The starting design is a 63-residue minibinder that sits against an S24/S26 family peptidase from Bacillota. Every structure and binding change described here is a model's prediction rather than an observation.

Target sequence: MINTEKRLIPSDILFSAISKELEENRKATFTVTGMSMYPLLCHGRDQVIVSTCQIEKLHIGDIVLFQTPENRYLLHRITQLKKETFISTGDGNSQRDGEFPFSCIIAQVTSIIRDSKRIECNGLKWNLFSYVWMFLFPIRKVMFKTWFHLRPYIKH

Starting design: MDENRAKFVMKDKDGNEVTVTVLSIELAQLPDDDSYAFYFNGIDEKGRPRRLRAIDGILELIQ

Predicted structure:
Amino acid sequence: MINTEKRLIPSDILFSAISKELEENRKATFTVTGMSMYPLLCHGRDQVIVSTCQIEKLHIGDIVLFQTPENRYLLHRITQLKKETFISTGDGNSQRDGEFPFSCIIAQVTSIIRDSKRIECNGLKWNLFSYVWMFLFPIRKVMFKTWFHLRPYIKH
Amino acid sequence: MDENRAKFVMKDKDGNEVTVTVLSIELAQLPDDDSYAFYFNGIDEKGRPRRLRAIDGILELIQ
């Protein structure tokens, strides 16, 4: 039984509180679950290190934590940058999320922790993977169908 | 140090005001959804551990 009090909170107050905890002297490490950023972020308990977003330094391929107009929080890759907006897509999705103003961005992923290894989100391998994966966007539906059909046979 | 930490004023199940000082933030993806919930772990003014959850613009005291 849930006996909890709910409070409607304006999103700007929530963003301010989150940003306060993400100030330069405090980095946040989040456990990431789910399949929306597969294959980069696997259900195998990958962690991300986030910091405040410097909008002027954003590049195509960066991963951001943002809030949609429907008040949903997403952690997805920027696949297109425009003057005042961005378009995002989850690495494991076959459809784009939509176009959002930069003001929706709460934080940017700067590093990934996998098996106690830290992977920086600004290296050459990171950029190459990001570019290749985004380039493959048109065929992702077929790629995922093929992958999921073959997985049971590969595990042997 | 504490003046730099985020604080949320919530009401408990009895209607009493509780001020939660945030110590850490967690992000967990919701089941069957691409979206995430924010979890704020902190302490109240009596030093008791508290946990808040933010989903869809709604902040809830869950612990």

The binder's first and fifth strands hold the target's N-terminal loop through backbone hydrogen bonds. Binder I25, L27, F38 and F40 cover a largely hydrophobic surface that includes target L14, I18, F30, L65 and Y73, while binder Y36 pairs its backbone with target Y73. Below, residues belong to the binder unless marked as the target's.

## Variant 1

Grafting L27->W and A54->Y onto the starting design loosens its predicted grip. L27 rests on target F30 and L65, and A54 only grazes target Y73. The variant has no reliable placement, so crowding by either larger ring is only a guess.

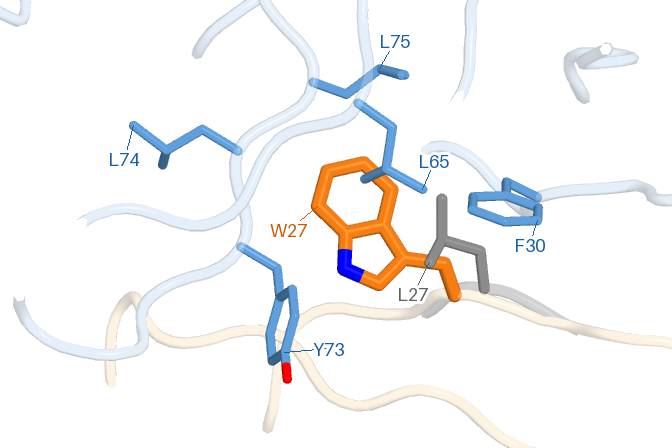
L27->W near target F30, L65 and Y73, with the old side chain gray, the new one orange and target residues blue. Each close-up shows one of several predicted models, with close polar atoms joined by dashes; a bond that most other predictions lack is treated as absent in the text.

## Variant 2

The I55->L variant is predicted to bind about as tightly as the working design, still the starting sequence. I55 brushes target Y73 and leucine makes no lasting contact, suggesting that this side chain contributes little.

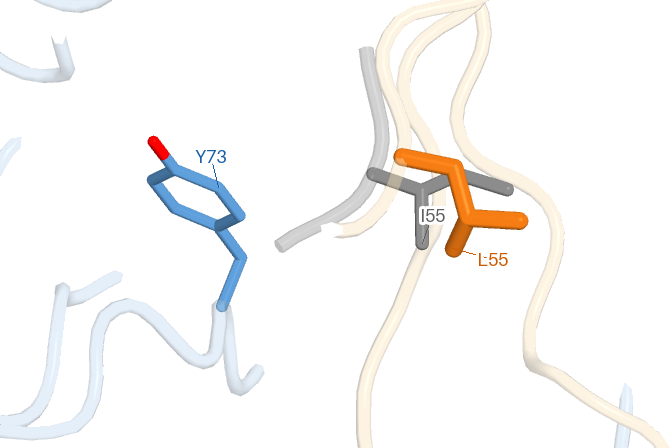
I55->L beside target Y73.

## Variant 3

After A54->V, the binder is predicted to bind more tightly. Valine packs against target Y73, which alanine hardly reaches, and the backbone of G57 gains a hydrogen bond to that tyrosine. A small branched side chain probably fills spare room here. This becomes the working design.

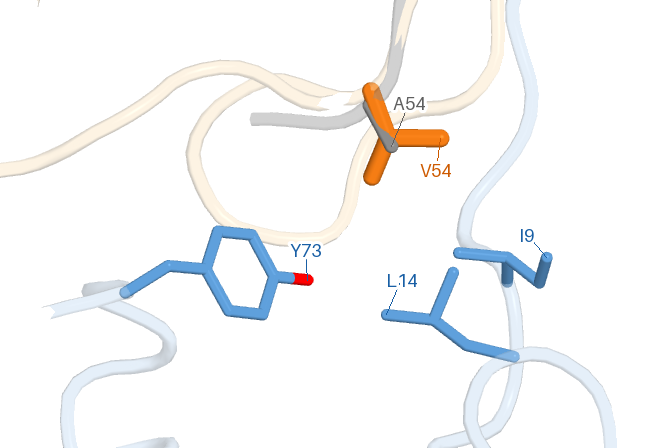
A54->V with target I9, L14 and Y73.

## Variant 4

I58->F leaves predicted binding about where it was. Isoleucine lies against target K6 and L8, and phenylalanine adds target R7. The extra contact brings no evident benefit, so I58 stays.

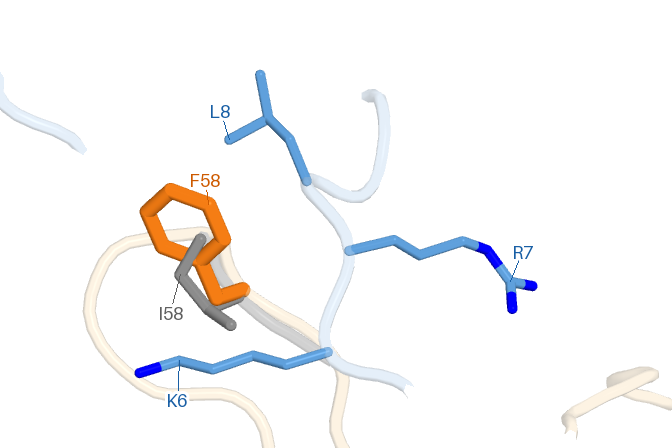
I58->F along target K6, R7 and L8.

## Variant 5

Combining D33->E, F38->Y and E60->Q performs far worse than the working design in the model. Beforehand, D33 forms a salt bridge with target R72, E60 leans on target K6, and F38 sits among target L14, I18, L65, Y73 and I106. Burying a hydroxyl there could be costly, but no dependable pose emerges and the substitutions cannot be separated.

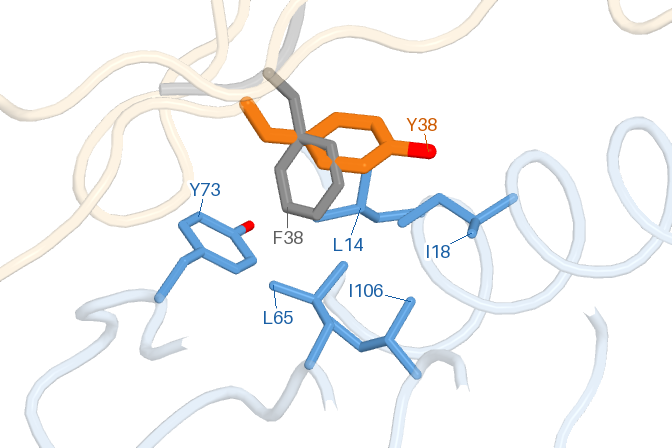
F38->Y among target L14, I18, L65, Y73 and I106.

## Variant 6

With E26->D, I58->H and L59->D, computed affinity declines sharply. In the working design E26 skims target F30, I58 contacts target K6 and L8, and L59 packs on target I9 while pairing its backbone with target R7. The variant's position is uncertain, though a charge beside target I9 is a plausible liability.

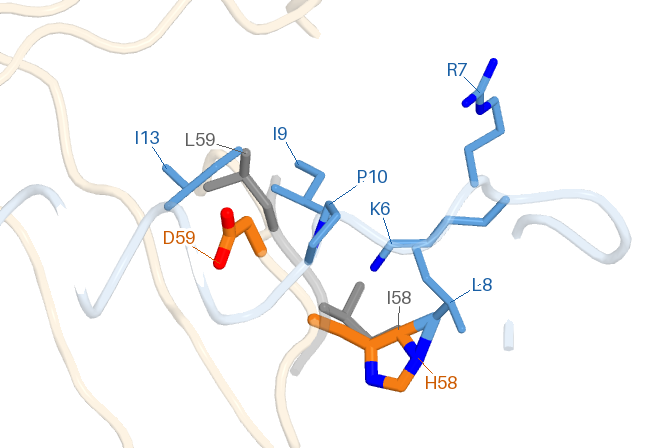
L59->D and I58->H near target K6, R7, L8 and I9.

## Variant 7

Adding A6->M, D34->T and L59->R greatly loosens the predicted grip, and the model cannot settle on a pose. A6 normally touches target A17, and D34 contacts target S36 and hydrogen-bonds to target N93. Both charges at 59 now accompany large losses, hinting at a nonpolar preference, although neither is tested alone.

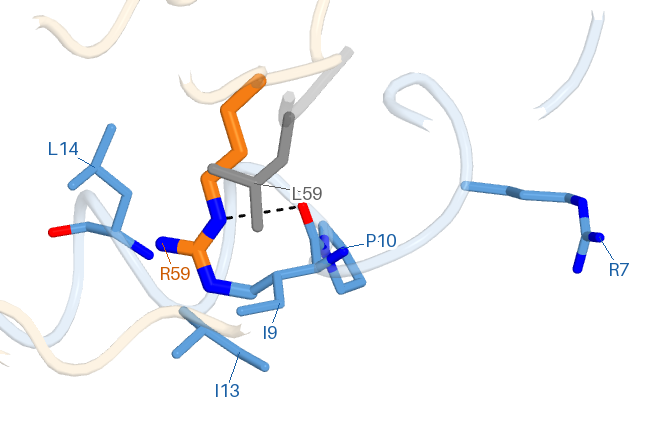
L59->R near target R7, I9 and L14.

## Variant 8

The variant with V9->T and D32->Y is expected to bind much like the working design. Position 9 hydrogen-bonds to target R7 through its backbone, which threonine does equally well. Neither residue at 32 holds a steady contact.

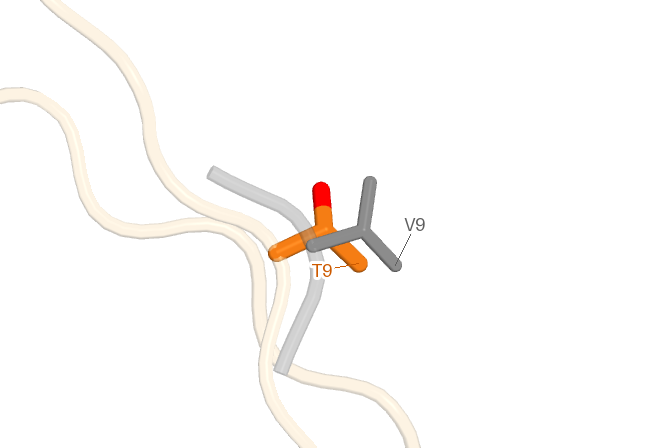
V9->T, with no target residue near enough to draw.

## Variant 9

After N4->D, the binder is predicted to bind about as before. A hydrogen bond to target E24 gives way to neighboring negative charges. That looks unfavorable, but this loop may be exposed or mobile enough to absorb it.

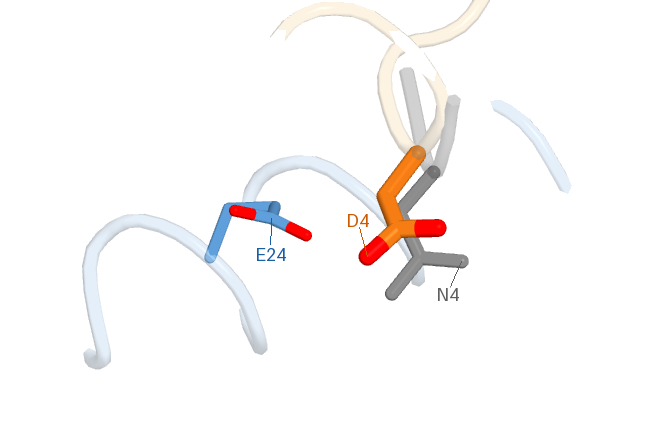
N4->D beside target E24.

## Variant 10

L59->F sends predicted binding downward. Phenylalanine keeps the backbone pairing with target R7 and the packing on target I9, and also reaches target L14. However, binder F8 loses target I9, so the ring may disturb its neighbors. Being nonpolar is apparently not enough, and L59 stays.

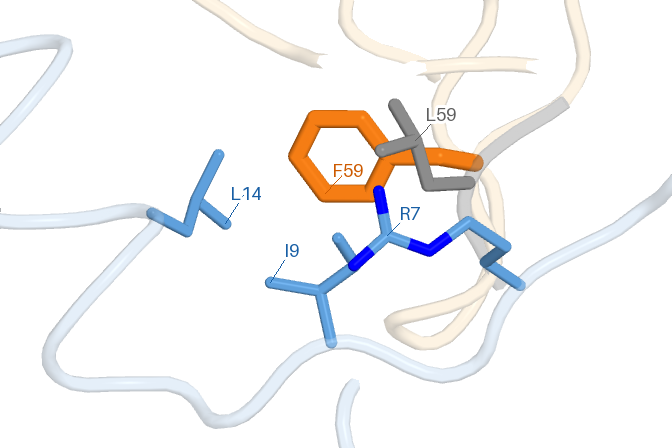
L59->F with target R7, I9 and L14.

## Variant 11

Together, D56->N and G57->N outperform the working design in the model. Position 56 makes only glancing contacts before and after. N57 keeps glycine's backbone bonds, packs on target N71, and adds hydrogen bonds to target S11, Q67, Y73 and the backbone of target I9. An amide both donates and accepts hydrogen bonds, which suits this polar site, though removing the charge at 56 may also help. Both substitutions carry forward.

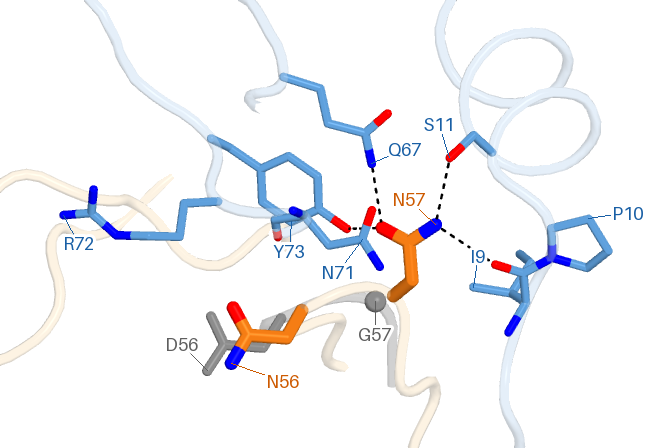
G57->N and D56->N near target I9, S11, Q67, N71 and Y73.

## Variant 12

With F38->I, computed affinity improves. Isoleucine retains target I18 and Y73 but gives up phenylalanine's contacts with target L14, L65 and I106. Contacts alone do not explain the gain; perhaps a compact, strand-favoring residue fits with less strain. I38 joins the working design.

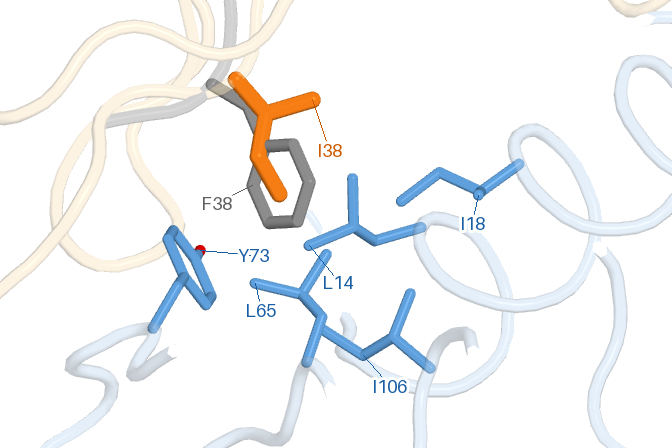
F38->I among target L14, I18, L65, Y73 and I106.

## Variant 13

Introducing I25->E and Y36->H weakens the predicted grip severely, leaving no trustworthy pose. I25 packs on target I18 and E21, while Y36 contacts target F30, Y73 and L75. Glutamate would bring a negative charge to a hydrophobic spot beside target E21, a reasonable suspect, although histidine may contribute.

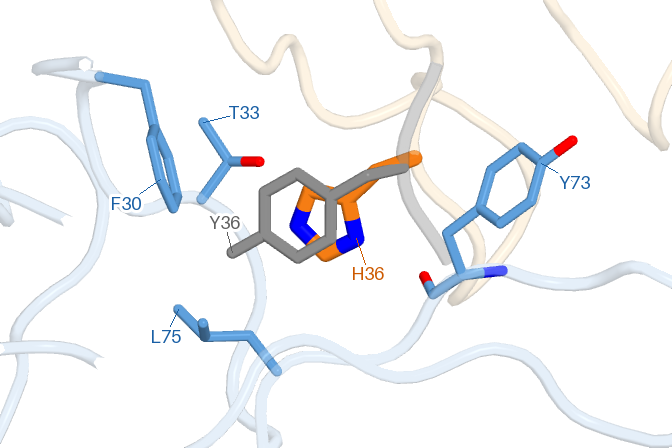
Y36->H laid onto the earlier design's pose, with target F30, T33, Y73 and L75.

## Variant 14

The variant carrying K11->E, S35->L and E60->Y is predicted to bind far less tightly. Positions 35 and 60 still touch target R72 and K6, respectively. E11 replaces a lightly contacting lysine and sits near target E5. Repulsion may matter, but the tolerated like-charge pairing at position 4 cautions against blaming it alone.

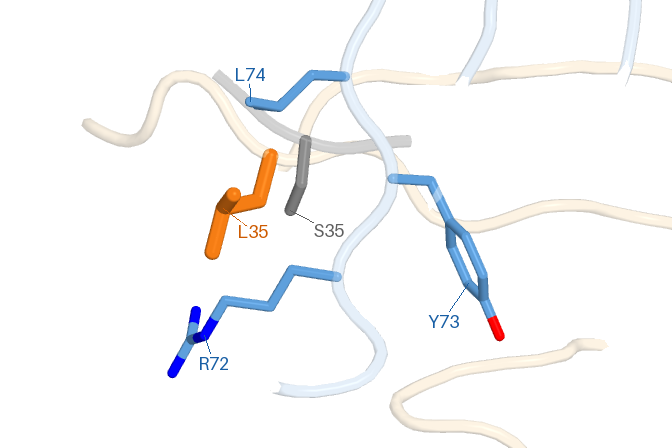
S35->L beside target R72, Y73 and L74.

## Variant 15

After I25->F and D34->P, the binder is expected to bind more tightly. F25 keeps target I18 and E21 and extends to target L22, A28 and V50, apparently filling a hydrophobic recess. Proline trades contact with target S36 for a light touch on target R72 and L74, and may stiffen the loop. Their shares are unresolved, and both enter the working design.

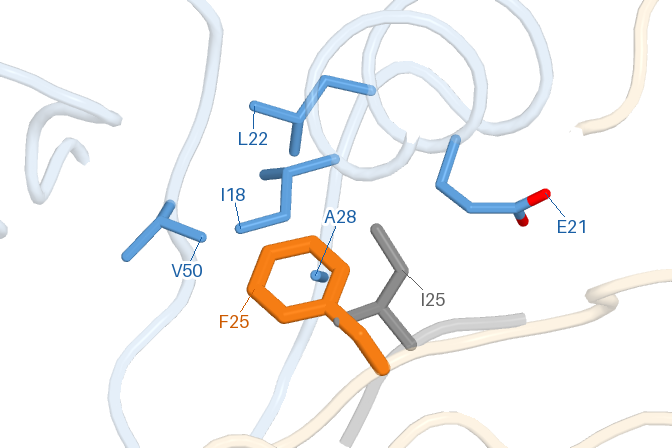
I25->F with target I18, E21, L22, A28 and V50.

## Variant 16

L27->M with N57->W sends predicted binding steeply downward, with no convincing placement. L27 had covered target F30 and L65. Tryptophan is much bulkier than N57 and could hardly reproduce its bonds to target S11, Q67 and Y73, though methionine's part is unknown.

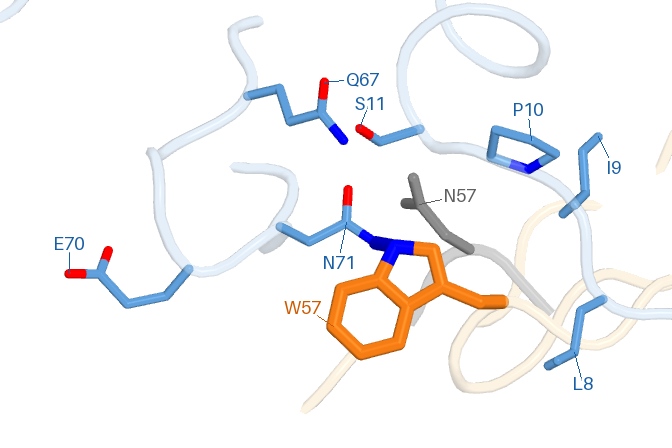
N57->W near target I9, S11, Q67 and N71.

## Variant 17

On its own, V22->N fares far worse than the working design in the model, and the pose becomes uncertain. Valine packs only against target E21, which hardly explains so large a loss. Asparagine favors strands less and may unsettle the one carrying F25 and L27.

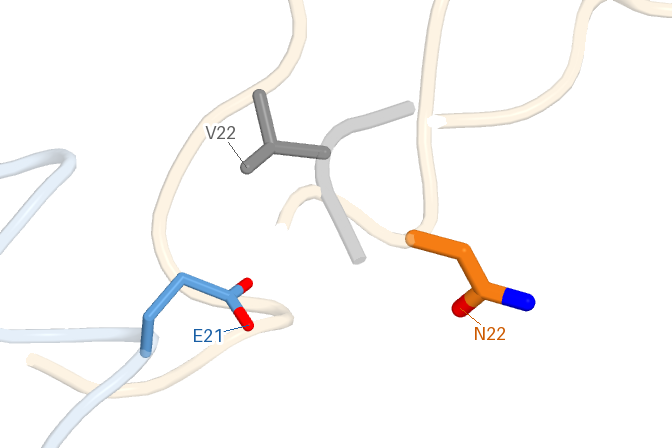
V22->N laid onto the earlier design's pose, beside target E21.

## Variant 18

With L23->I, L27->Y and Y36->N, computed affinity improves. Position 23 still just brushes target E21. Y27 keeps target F30 and L65, adds target Y73, L74 and L75, and hydrogen-bonds to the backbone of target Y73. N36 also bonds to that backbone, but loses tyrosine's contacts with target T33 and L75. The smaller residue may make room for Y27, so the pair could work together. All three are kept, despite the loss of D33's salt bridge to target R72.

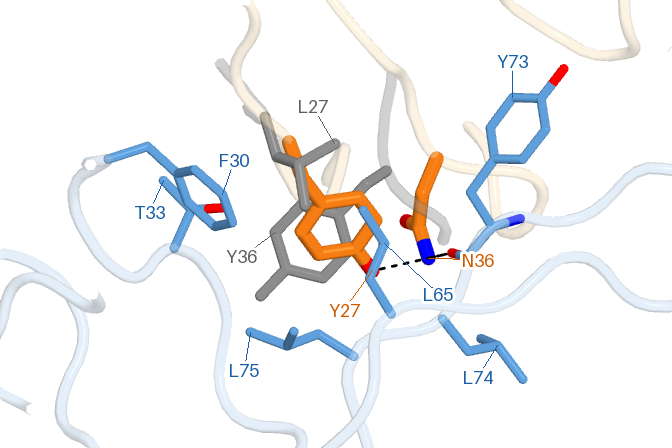
L27->Y and Y36->N with target F30, T33, L65, Y73, L74 and L75.

## What the target wants

The last variant is the best overall, with a confidently modelled interface and much stronger predicted binding than the start. It carries L23->I, I25->F, L27->Y, D34->P, Y36->N, F38->I, A54->V, D56->N and G57->N.

Final design: MDENRAKFVMKDKDGNEVTVTVISFEYAQLPDDPSNAIYFNGIDEKGRPRRLRVINNILELIQ

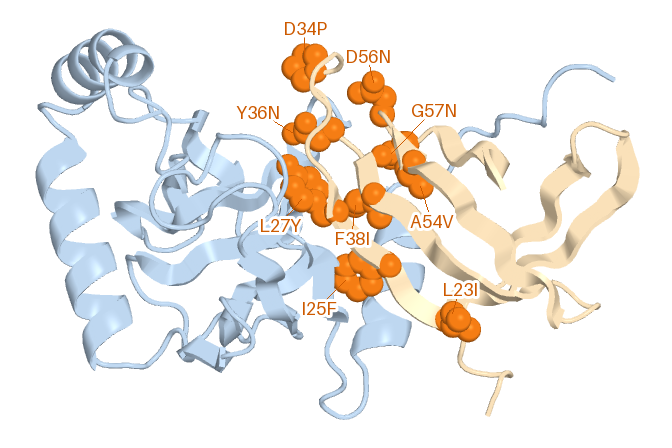
The final complex, target pale blue and binder pale orange, with side chains that differ from the start as orange spheres.

The predictions favor hydrophobic side chains matched to the available space: phenylalanine at 25 near target I18 and V50, tyrosine at 27 over target F30 and L65 with asparagine at 36, and compact I38 and V54 against target Y73. F40, never varied, covers target L14 and I18.

Around that core, they favor asparagine at 57 among target S11, Q67 and Y73, valine at 22, and leucine at 59 on target I9, with backbone bonds along the target's N-terminal loop preserved. Positions 4, 9, 32, 55 and 58 tolerate at least some change.

The clearest things to avoid are asparagine at 22 and phenylalanine at 59, each predicted to weaken binding alone. Charges at 25 or 59, glutamate at 11, tyrosine at 38 and large rings at 54 or 57 also look risky, though that evidence comes only from combined substitutions.